# A nanobody against very short patch repair endonuclease

The target, bacterial very short patch repair endonuclease: MDIYSSDKRKDIMSKISGKEIKPEIVVRKFLFSQGFRYRKNVKYLPGKPDIVLKKHKVIIFVNGCFWHGHNCKAGKLPSTRKEFWENKIGNTGKRDFKNQAELAGLGWKVIVIWQCELKNKELKSERLQKLVEEIRS

The starting nanobody: EVQLVESGGGLVQAGESLRLSCAASGSNLSTSSAGWYRQPPGKQREGVAAITVNGYAIYAESVKGRFAISKANAKNTVYLQMNSLRPEDTAVYYCKVWDGARSYWGQGTQVTVSS

Predicted structure:
């Protein structure tokens, strides 16, 4: 009998192979542990959100800091081909805002979790507790 | 008729602050989302900040930590506090209000940040 859930099995395999756990999986596991019900990877909504809590009318994006242009160390652009990267990340940022504003106009509460907020135990715990408060408010 | 009147724009030096106001009439901000958009010289209009009916704020990454959006439902007014202004923040700033059925735009207020 399989004693591991799909998410548990992925976590175990990640540790064996040395691969890091995907940030969105970290968030989904936390939400499940807190009793939340969600849909994942909803592609028909603007921005194809990572996590949708329909009961609460909440959308959660779990964003990589580099690709989504977060103002943090991990979001720093390469010094080579600077104009290329500024344009590419800038266009992503404009698209992100457009999608988030569109979802807000449809009545969704839109929450963004940055990869850097999940990088160690202290940051992760703080961010995930804040997430619970944001969902329930 | 819905009208949005922006104020608070002007000429400032880099590093200074401005507060933009958008007074709405004919719509109820307690049941609407509101936001600020800007059009830099020679560029397309871009989103700056938005605030949902429930008070959740959304920011363009280029302004996060420097700008703060808020609304006063009792005054039917949305604000944009702009701190640590930079020359690249130079633009015409527009207020937008929407409720899922219709959206409305203000006429814009000029913000110019000199170095």

Residues are numbered sequentially along each chain, not by an antibody scheme. Every structure and outcome here is computed, and none rests on a measurement.

The site centres on a target helix bearing Phe97, Gln100, Ala101, Ala104 and Gly105, and on the strand that follows, with Lys109 and Val110. From the nanobody's CDR2, Ala50 lies against Phe97, Thr52 against Ala104, and Ile58 against Phe97 and Gln100, while Tyr56 touches Val110 and hydrogen-bonds to its backbone. In the framework, Tyr37 meets Phe97 and Glu61 meets the target's Gly69, His70 and Trp114. Trp98 of CDR3 rests on Gly105.

## Step 1: Ala50 to Asp, Thr52 to Val, Tyr59 to Met

Changing alanine 50 to aspartate, threonine 52 to valine and tyrosine 59 to methionine makes the nanobody less likely to bind, by the model. No reliable pose emerges. Ala50 sits against the target's Phe97, which Tyr59 only grazes, and a charge beside that ring may be costly, though the three effects cannot be separated.

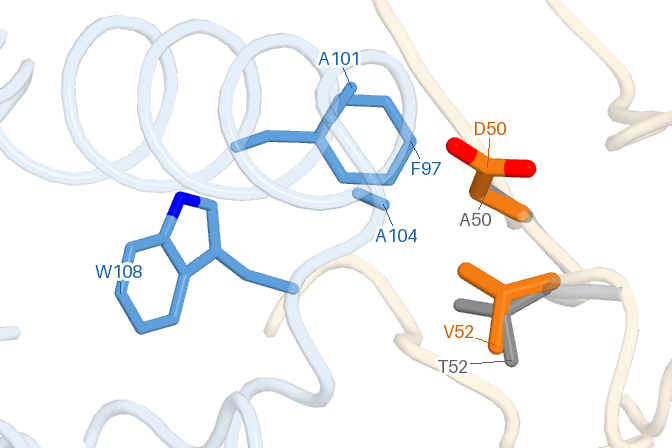
Thr52 to Val and Ala50 to Asp, overlaid on the earlier pose, with old side chains gray, new ones orange, and target Phe97, Ala101 and Ala104 blue. Here and below, any dashes link polar atoms that lie close in one sampled model; a bond that most other predictions lack is treated as absent in the text.

## Step 2: Ile58 to Trp, Asp99 to Tyr

With isoleucine 58 to tryptophan and, in CDR3, aspartate 99 to tyrosine, the model finds binding less likely. The variant cannot be placed with confidence. Asp99 only brushes the target's Gly105, whereas Ile58 fits against Phe97 and Gln100, where an indole may be too bulky.

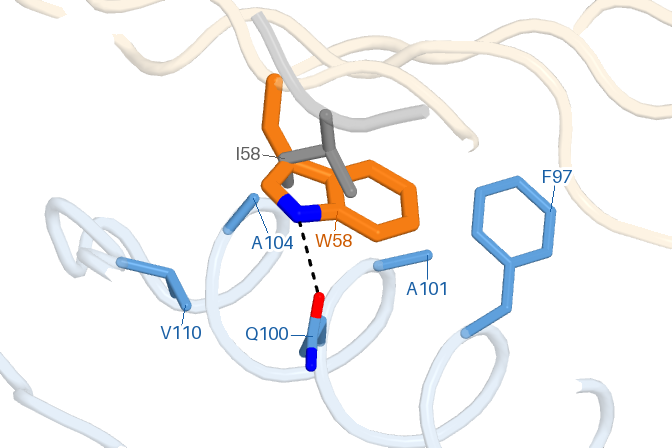
Ile58 to Trp beside target Phe97, Gln100 and Ala101.

## Step 3: Ser33 to Pro, Ala50 to Ser, Tyr56 to Ile

Serine 33 to proline in CDR1, alanine 50 to serine and tyrosine 56 to isoleucine together lower the predicted likelihood of binding. The new contacts are uncertain. Isoleucine has no side-chain donor for the target's Val110 backbone, serine adds polarity beside Phe97, and proline constrains the chain near Ala104, so any of them could contribute.

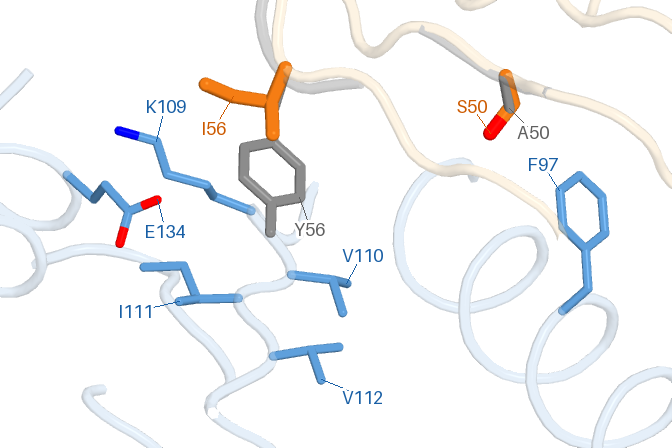
Tyr56 to Ile and Ala50 to Ser, overlaid on the earlier pose, with target Phe97, Lys109 and Val110.

## Step 4: Ala50 to Leu, Tyr56 to Trp, Ile58 to Leu

After alanine 50 to leucine, tyrosine 56 to tryptophan and isoleucine 58 to leucine, the nanobody is about as likely to bind as before, by the model. Leu50 keeps the target's Phe97 and adds Ala101, while Leu58 keeps Gln100 but loses Phe97. Trp56 leans on Lys109, giving up the Val110 contact and hydrogen bond. Gains and losses may cancel, and the substitutions are not kept.

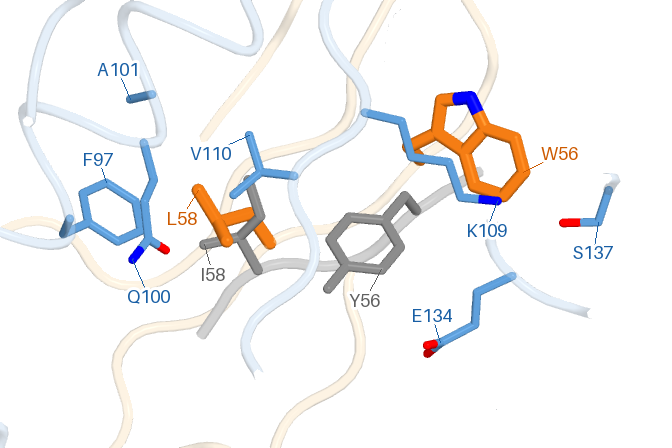
Ile58 to Leu and Tyr56 to Trp with target Phe97, Gln100, Lys109 and Val110.

## Step 5: Tyr56 to Gln, Ile58 to Arg

Binding is predicted to be less likely with tyrosine 56 to glutamine and isoleucine 58 to arginine. No dependable pose shows why, but flexible polar chains may be poor replacements against the target's nonpolar Val110 and Phe97. The starting nanobody remains the best design so far.

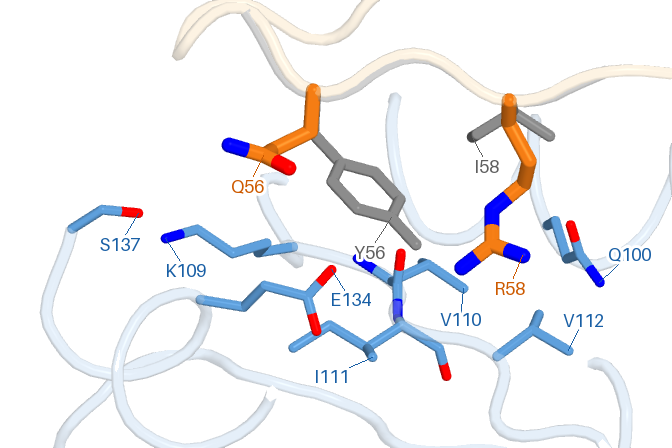
Ile58 to Arg and Tyr56 to Gln, overlaid on the earlier pose, with target Gln100, Lys109 and Val110.

## Step 6: Thr52 to Met

Threonine 52 to methionine makes the nanobody far more likely to bind, by the model. Met52 touches the target's Ala104, as threonine does, but now the binder's Tyr56 also reaches Ala104 and its Ile58 reaches Ala101. A pliable nonpolar chain plausibly lets CDR2 settle more closely over these small helix residues. This becomes the best design so far.

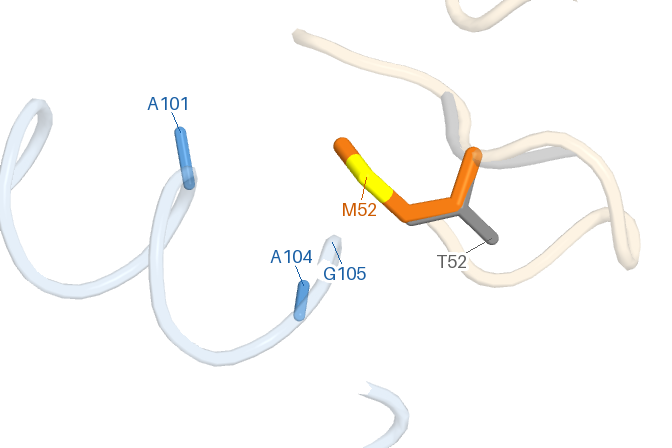
Thr52 to Met, with the old binder overlaid on the new pose, beside target Ala101, Ala104 and Gly105.

## Step 7: Met52 to Thr, Ile58 to Val, Tyr59 to Trp

Returning methionine 52 to threonine, along with isoleucine 58 to valine and tyrosine 59 to tryptophan, leaves binding less likely in the model. Thr52 touches the target's Ala104 and Gly105, Val58 keeps isoleucine's partners, and position 59 still only skims Phe97. These contacts explain little, although a cost for removing methionine agrees with step 6.

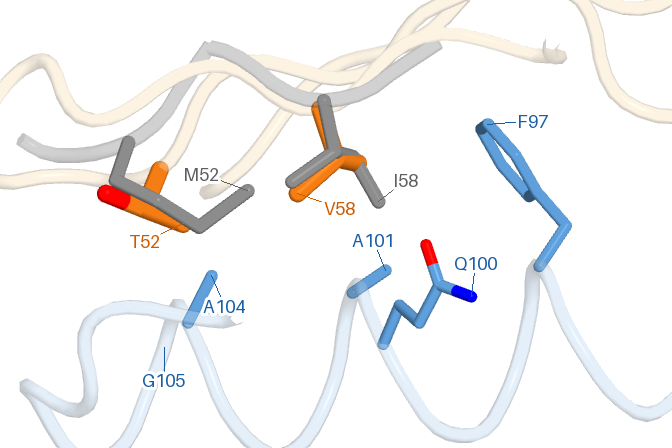
Ile58 to Val and Met52 to Thr with target Phe97, Gln100, Ala104 and Gly105.

## Step 8: Tyr56 to Ile, Tyr59 to Asn

The model rates a variant with tyrosine 56 to isoleucine and tyrosine 59 to asparagine far less likely to bind. The pose shifts, and Ile56 touches the target's Ala104 and Gly107 but loses Lys109 and the Val110 hydrogen bond. Asn59 hardly engages, and the binder's Glu46 parts from the target's Lys94. Losing hold of the strand is a plausible cause.

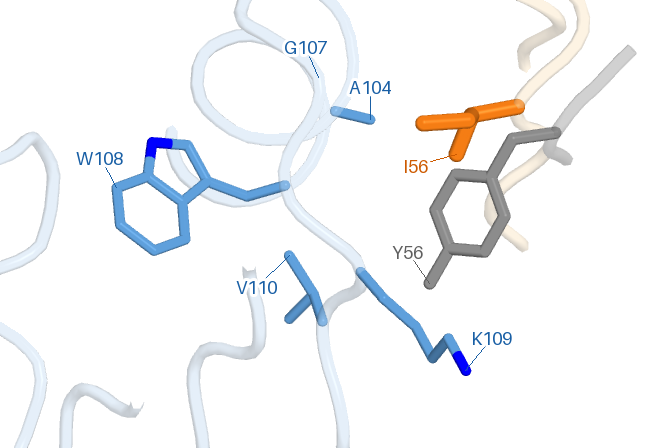
Tyr56 to Ile with target Ala104, Gly107, Lys109 and Val110.

## Step 9: Asn28 to Thr

Asparagine 28 to threonine leaves the predicted likelihood of binding essentially unchanged. Neither residue at this CDR1 position makes lasting contact with the target, which fits the result. The substitution is not carried forward.

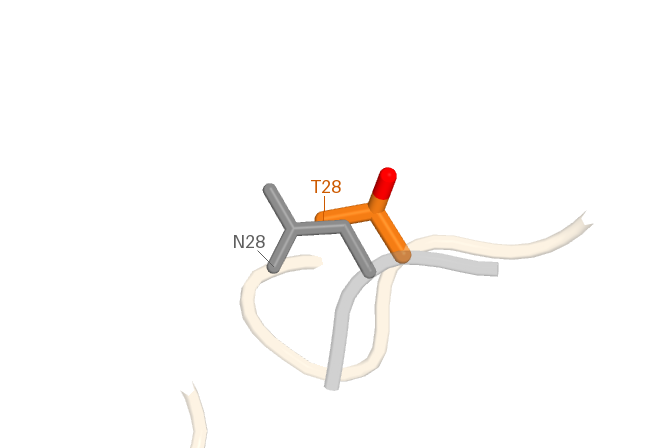
Asn28 to Thr, with no target residue near enough to draw.

## Step 10: Tyr56 to Trp

On its own, tyrosine 56 to tryptophan makes the Met52 design less likely to bind, by the model. Trp56 retains the target's Lys109 and the hydrogen bond to the Val110 backbone, but no longer meets Ala104. In this setting the larger ring may fit less well between helix and strand.

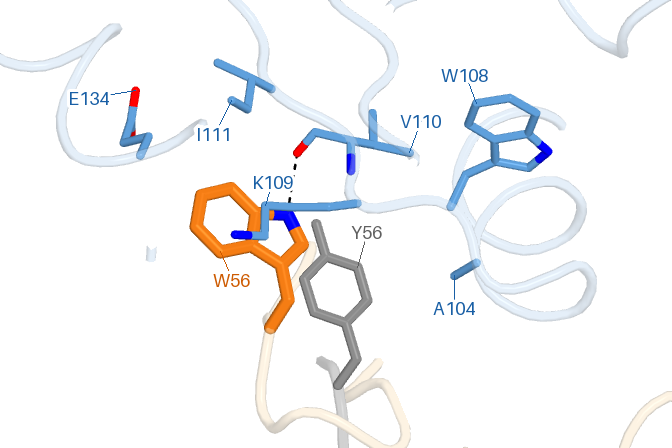
Tyr56 to Trp with target Ala104, Lys109 and Val110.

## Step 11: Met52 to Trp, Tyr56 to Gln, Ile58 to Phe

Combining methionine 52 to tryptophan, tyrosine 56 to glutamine and isoleucine 58 to phenylalanine makes binding much less likely in the prediction. No trustworthy pose remains. Rigid rings may crowd the target helix from Phe97 to Ala104, while glutamine removes the aromatic face that lies against Lys109.

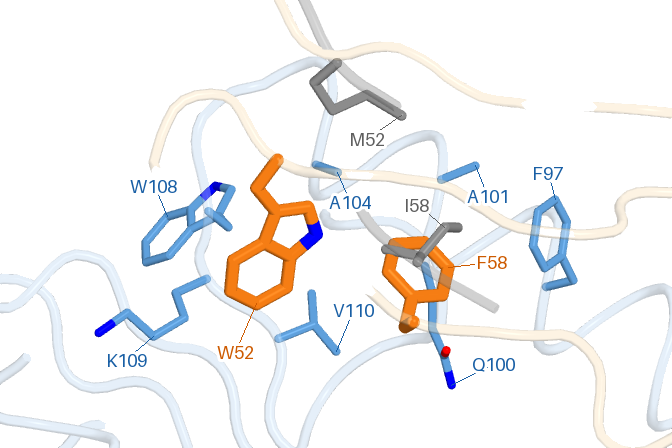
Ile58 to Phe and Met52 to Trp with target Phe97, Gln100, Ala101 and Ala104.

## Step 12: Ser33 to Ala, Val53 to Ser, Tyr56 to Trp

With serine 33 to alanine, valine 53 to serine and tyrosine 56 to tryptophan, the nanobody is more likely to bind, by the model. The pose shifts, and Met52 gains the target's Gly107, Trp108 and Lys109. Trp56 exchanges Ala104 for Glu134 while keeping Lys109 and the Val110 hydrogen bond. Ala33 now brushes Ala104 and Gly105, and position 53 still has no stable contact.

Since Trp56 alone is unfavorable in step 10, one or both of its companions presumably permit a fit that suits the indole. All three substitutions join Met52 in the best design so far.

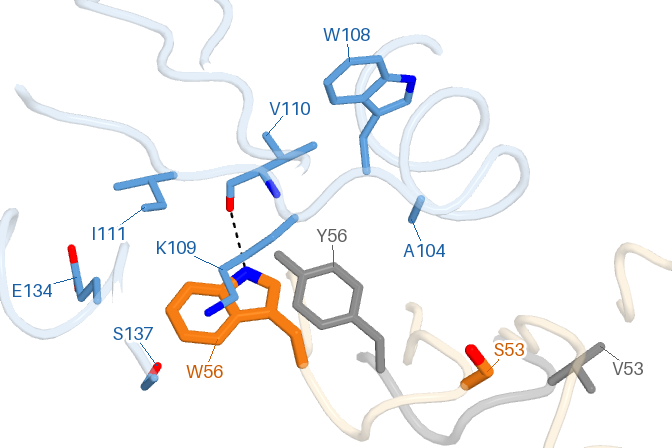
Tyr56 to Trp and Val53 to Ser with target Ala104, Lys109, Val110 and Glu134.

## Step 13: Leu29 to Ser, Ser30 to Gly

Leucine 29 to serine and serine 30 to glycine raise the modelled likelihood of binding. Neither CDR1 position holds a contact before or after. Nearby, however, the binder's Ser32 now meets the target's Gly105 and hydrogen-bonds to its backbone, and Ala33 settles onto Ala104. The smaller residues may free the loop to approach the end of the helix, and both are carried forward.

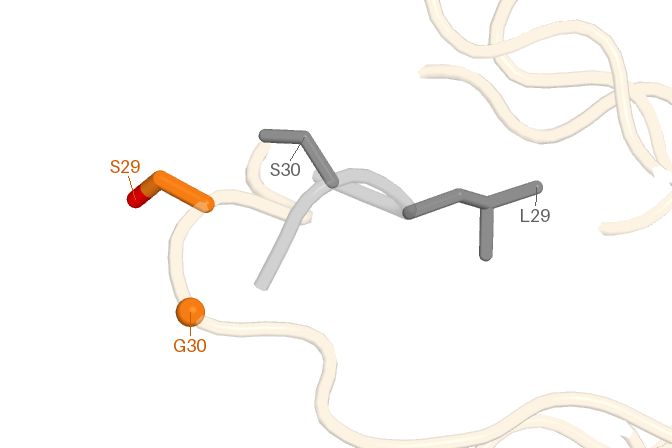
Leu29 to Ser and Ser30 to Gly, with the old binder overlaid on the new pose and no target residue within drawing range.

## Step 14: Met52 to Phe, Ile58 to His, Tyr59 to Phe

The variant carrying methionine 52 to phenylalanine, isoleucine 58 to histidine and tyrosine 59 to phenylalanine is far less likely to bind, by the model. Its placement is uncertain. As in step 11, rings replace both aliphatic side chains. Phenylalanine may not follow the target's surface from Ala104 to Lys109 as methionine does, and histidine brings polarity beside Phe97.

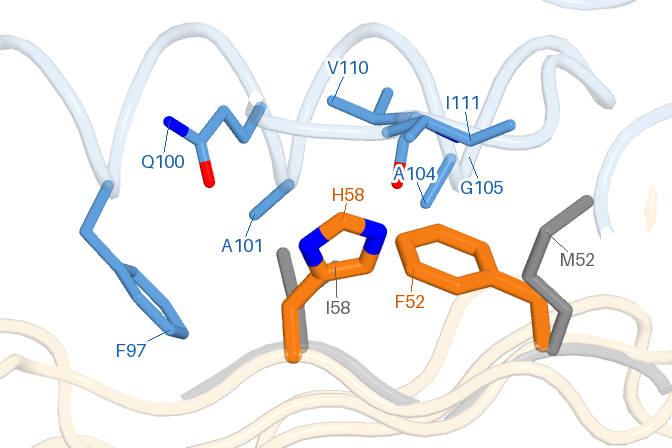
Ile58 to His and Met52 to Phe, overlaid on the earlier pose, with target Phe97, Gln100, Ala101 and Ala104.

## Step 15: Trp56 to Gly, Gly100 to Arg

Predicted binding becomes far less likely after tryptophan 56 to glycine and, in CDR3, glycine 100 to arginine. Trp56 lies against the target's Lys109, Ile111 and Glu134 and hydrogen-bonds to Val110, and glycine keeps none of this. Arg100, like the glycine it replaces, scarcely reaches the target.

The binder's Met52 also loses Gly107 and Trp108, and its Glu46 loses Lys94. New contacts from Ala50, Met52 and Asn54 to the target's Phe97, Val110 and Lys109, respectively, apparently do not compensate.

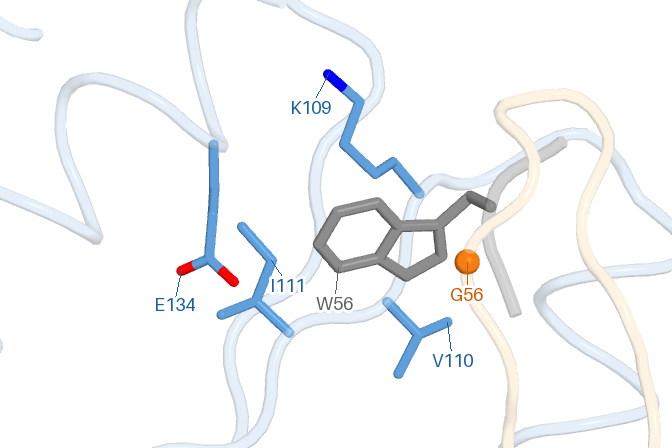
Trp56 to Gly with target Lys109, Val110, Ile111 and Glu134.

## Step 16: Ile58 to Arg

Isoleucine 58 to arginine alone makes binding far less likely, according to the model. No convincing pose survives. Isoleucine nestles among the target's Phe97, Gln100 and Ala101, where a long, charged chain probably finds neither room nor a compensating partner.

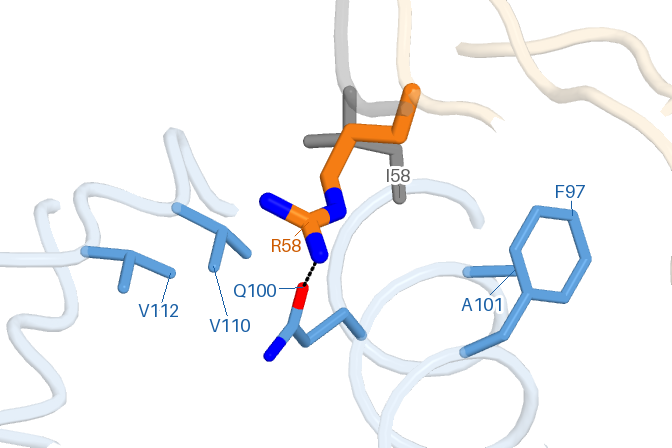
Ile58 to Arg with target Phe97, Gln100 and Ala101.

## Step 17: Ile58 to Gly, Tyr59 to Phe, Gly100 to His

Isoleucine 58 to glycine, tyrosine 59 to phenylalanine and glycine 100 to histidine sharply reduce the computed likelihood of binding. The pose is again unresolved. The binder's Tyr59 and Gly100 make only glancing contacts, so the missing side chain against the target's Phe97, Gln100 and Ala101 is the likeliest cause, though it is not tested alone.

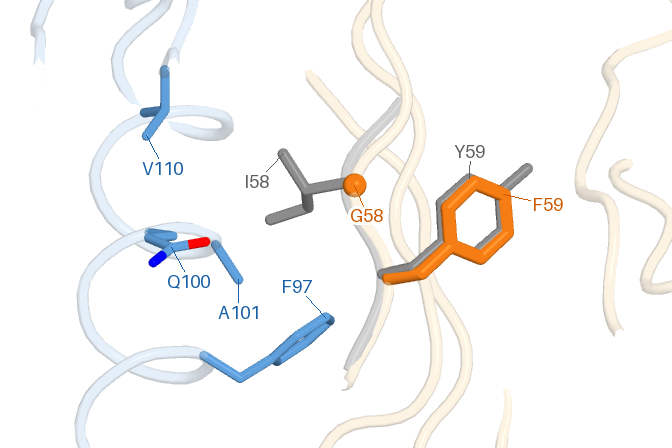
Ile58 to Gly and Tyr59 to Phe, overlaid on the earlier pose, with target Phe97, Gln100 and Ala101.

## The final design

The best design overall comes from step 13 and is far more likely to bind than the starting nanobody, by the model. It carries Ser29, Gly30, Ala33, Met52, Ser53 and Trp56, and its interface is predicted with confidence.

Its sequence: EVQLVESGGGLVQAGESLRLSCAASGSNSGTSAAGWYRQPPGKQREGVAAIMSNGWAIYAESVKGRFAISKANAKNTVYLQMNSLRPEDTAVYYCKVWDGARSYWGQGTQVTVSS

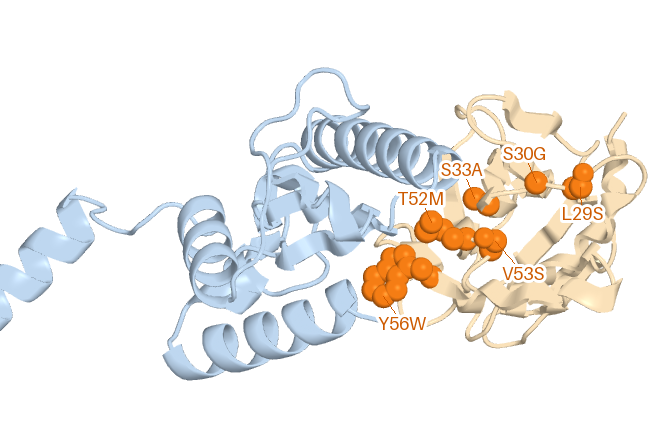
The final complex, with the target pale blue, the binder pale orange and side chains that differ from the start as orange spheres.

## What this target wants from a binder

The predictions favor a CDR2 that covers the target helix with nonpolar side chains while holding the adjacent strand. Binder position 58 suits a medium aliphatic residue, with isoleucine against Phe97, Gln100 and Ala101. Position 52 favors methionine, which ends up spanning Ala104, Gly107, Trp108 and Lys109. Position 56 favors an aromatic residue able to hydrogen-bond to the Val110 backbone. Tyrosine serves, and tryptophan is part of an improvement only alongside Ala33 and Ser53.

Around this core, the binder's small Ser32 and Ala33 meet Gly105 and Ala104, apparently helped by loop residues outside the interface. Its Tyr37, Glu46 and Glu61 contact the target's Phe97, Lys94 and Trp114, respectively, and its Trp98 covers Ala101 and Gly105, although no step tests these four positions.

The predictions argue most directly against arginine at 58. On the evidence of combined substitutions, they also disfavor rings at 52 or 58, glycine at 58, and nonaromatic residues at 56.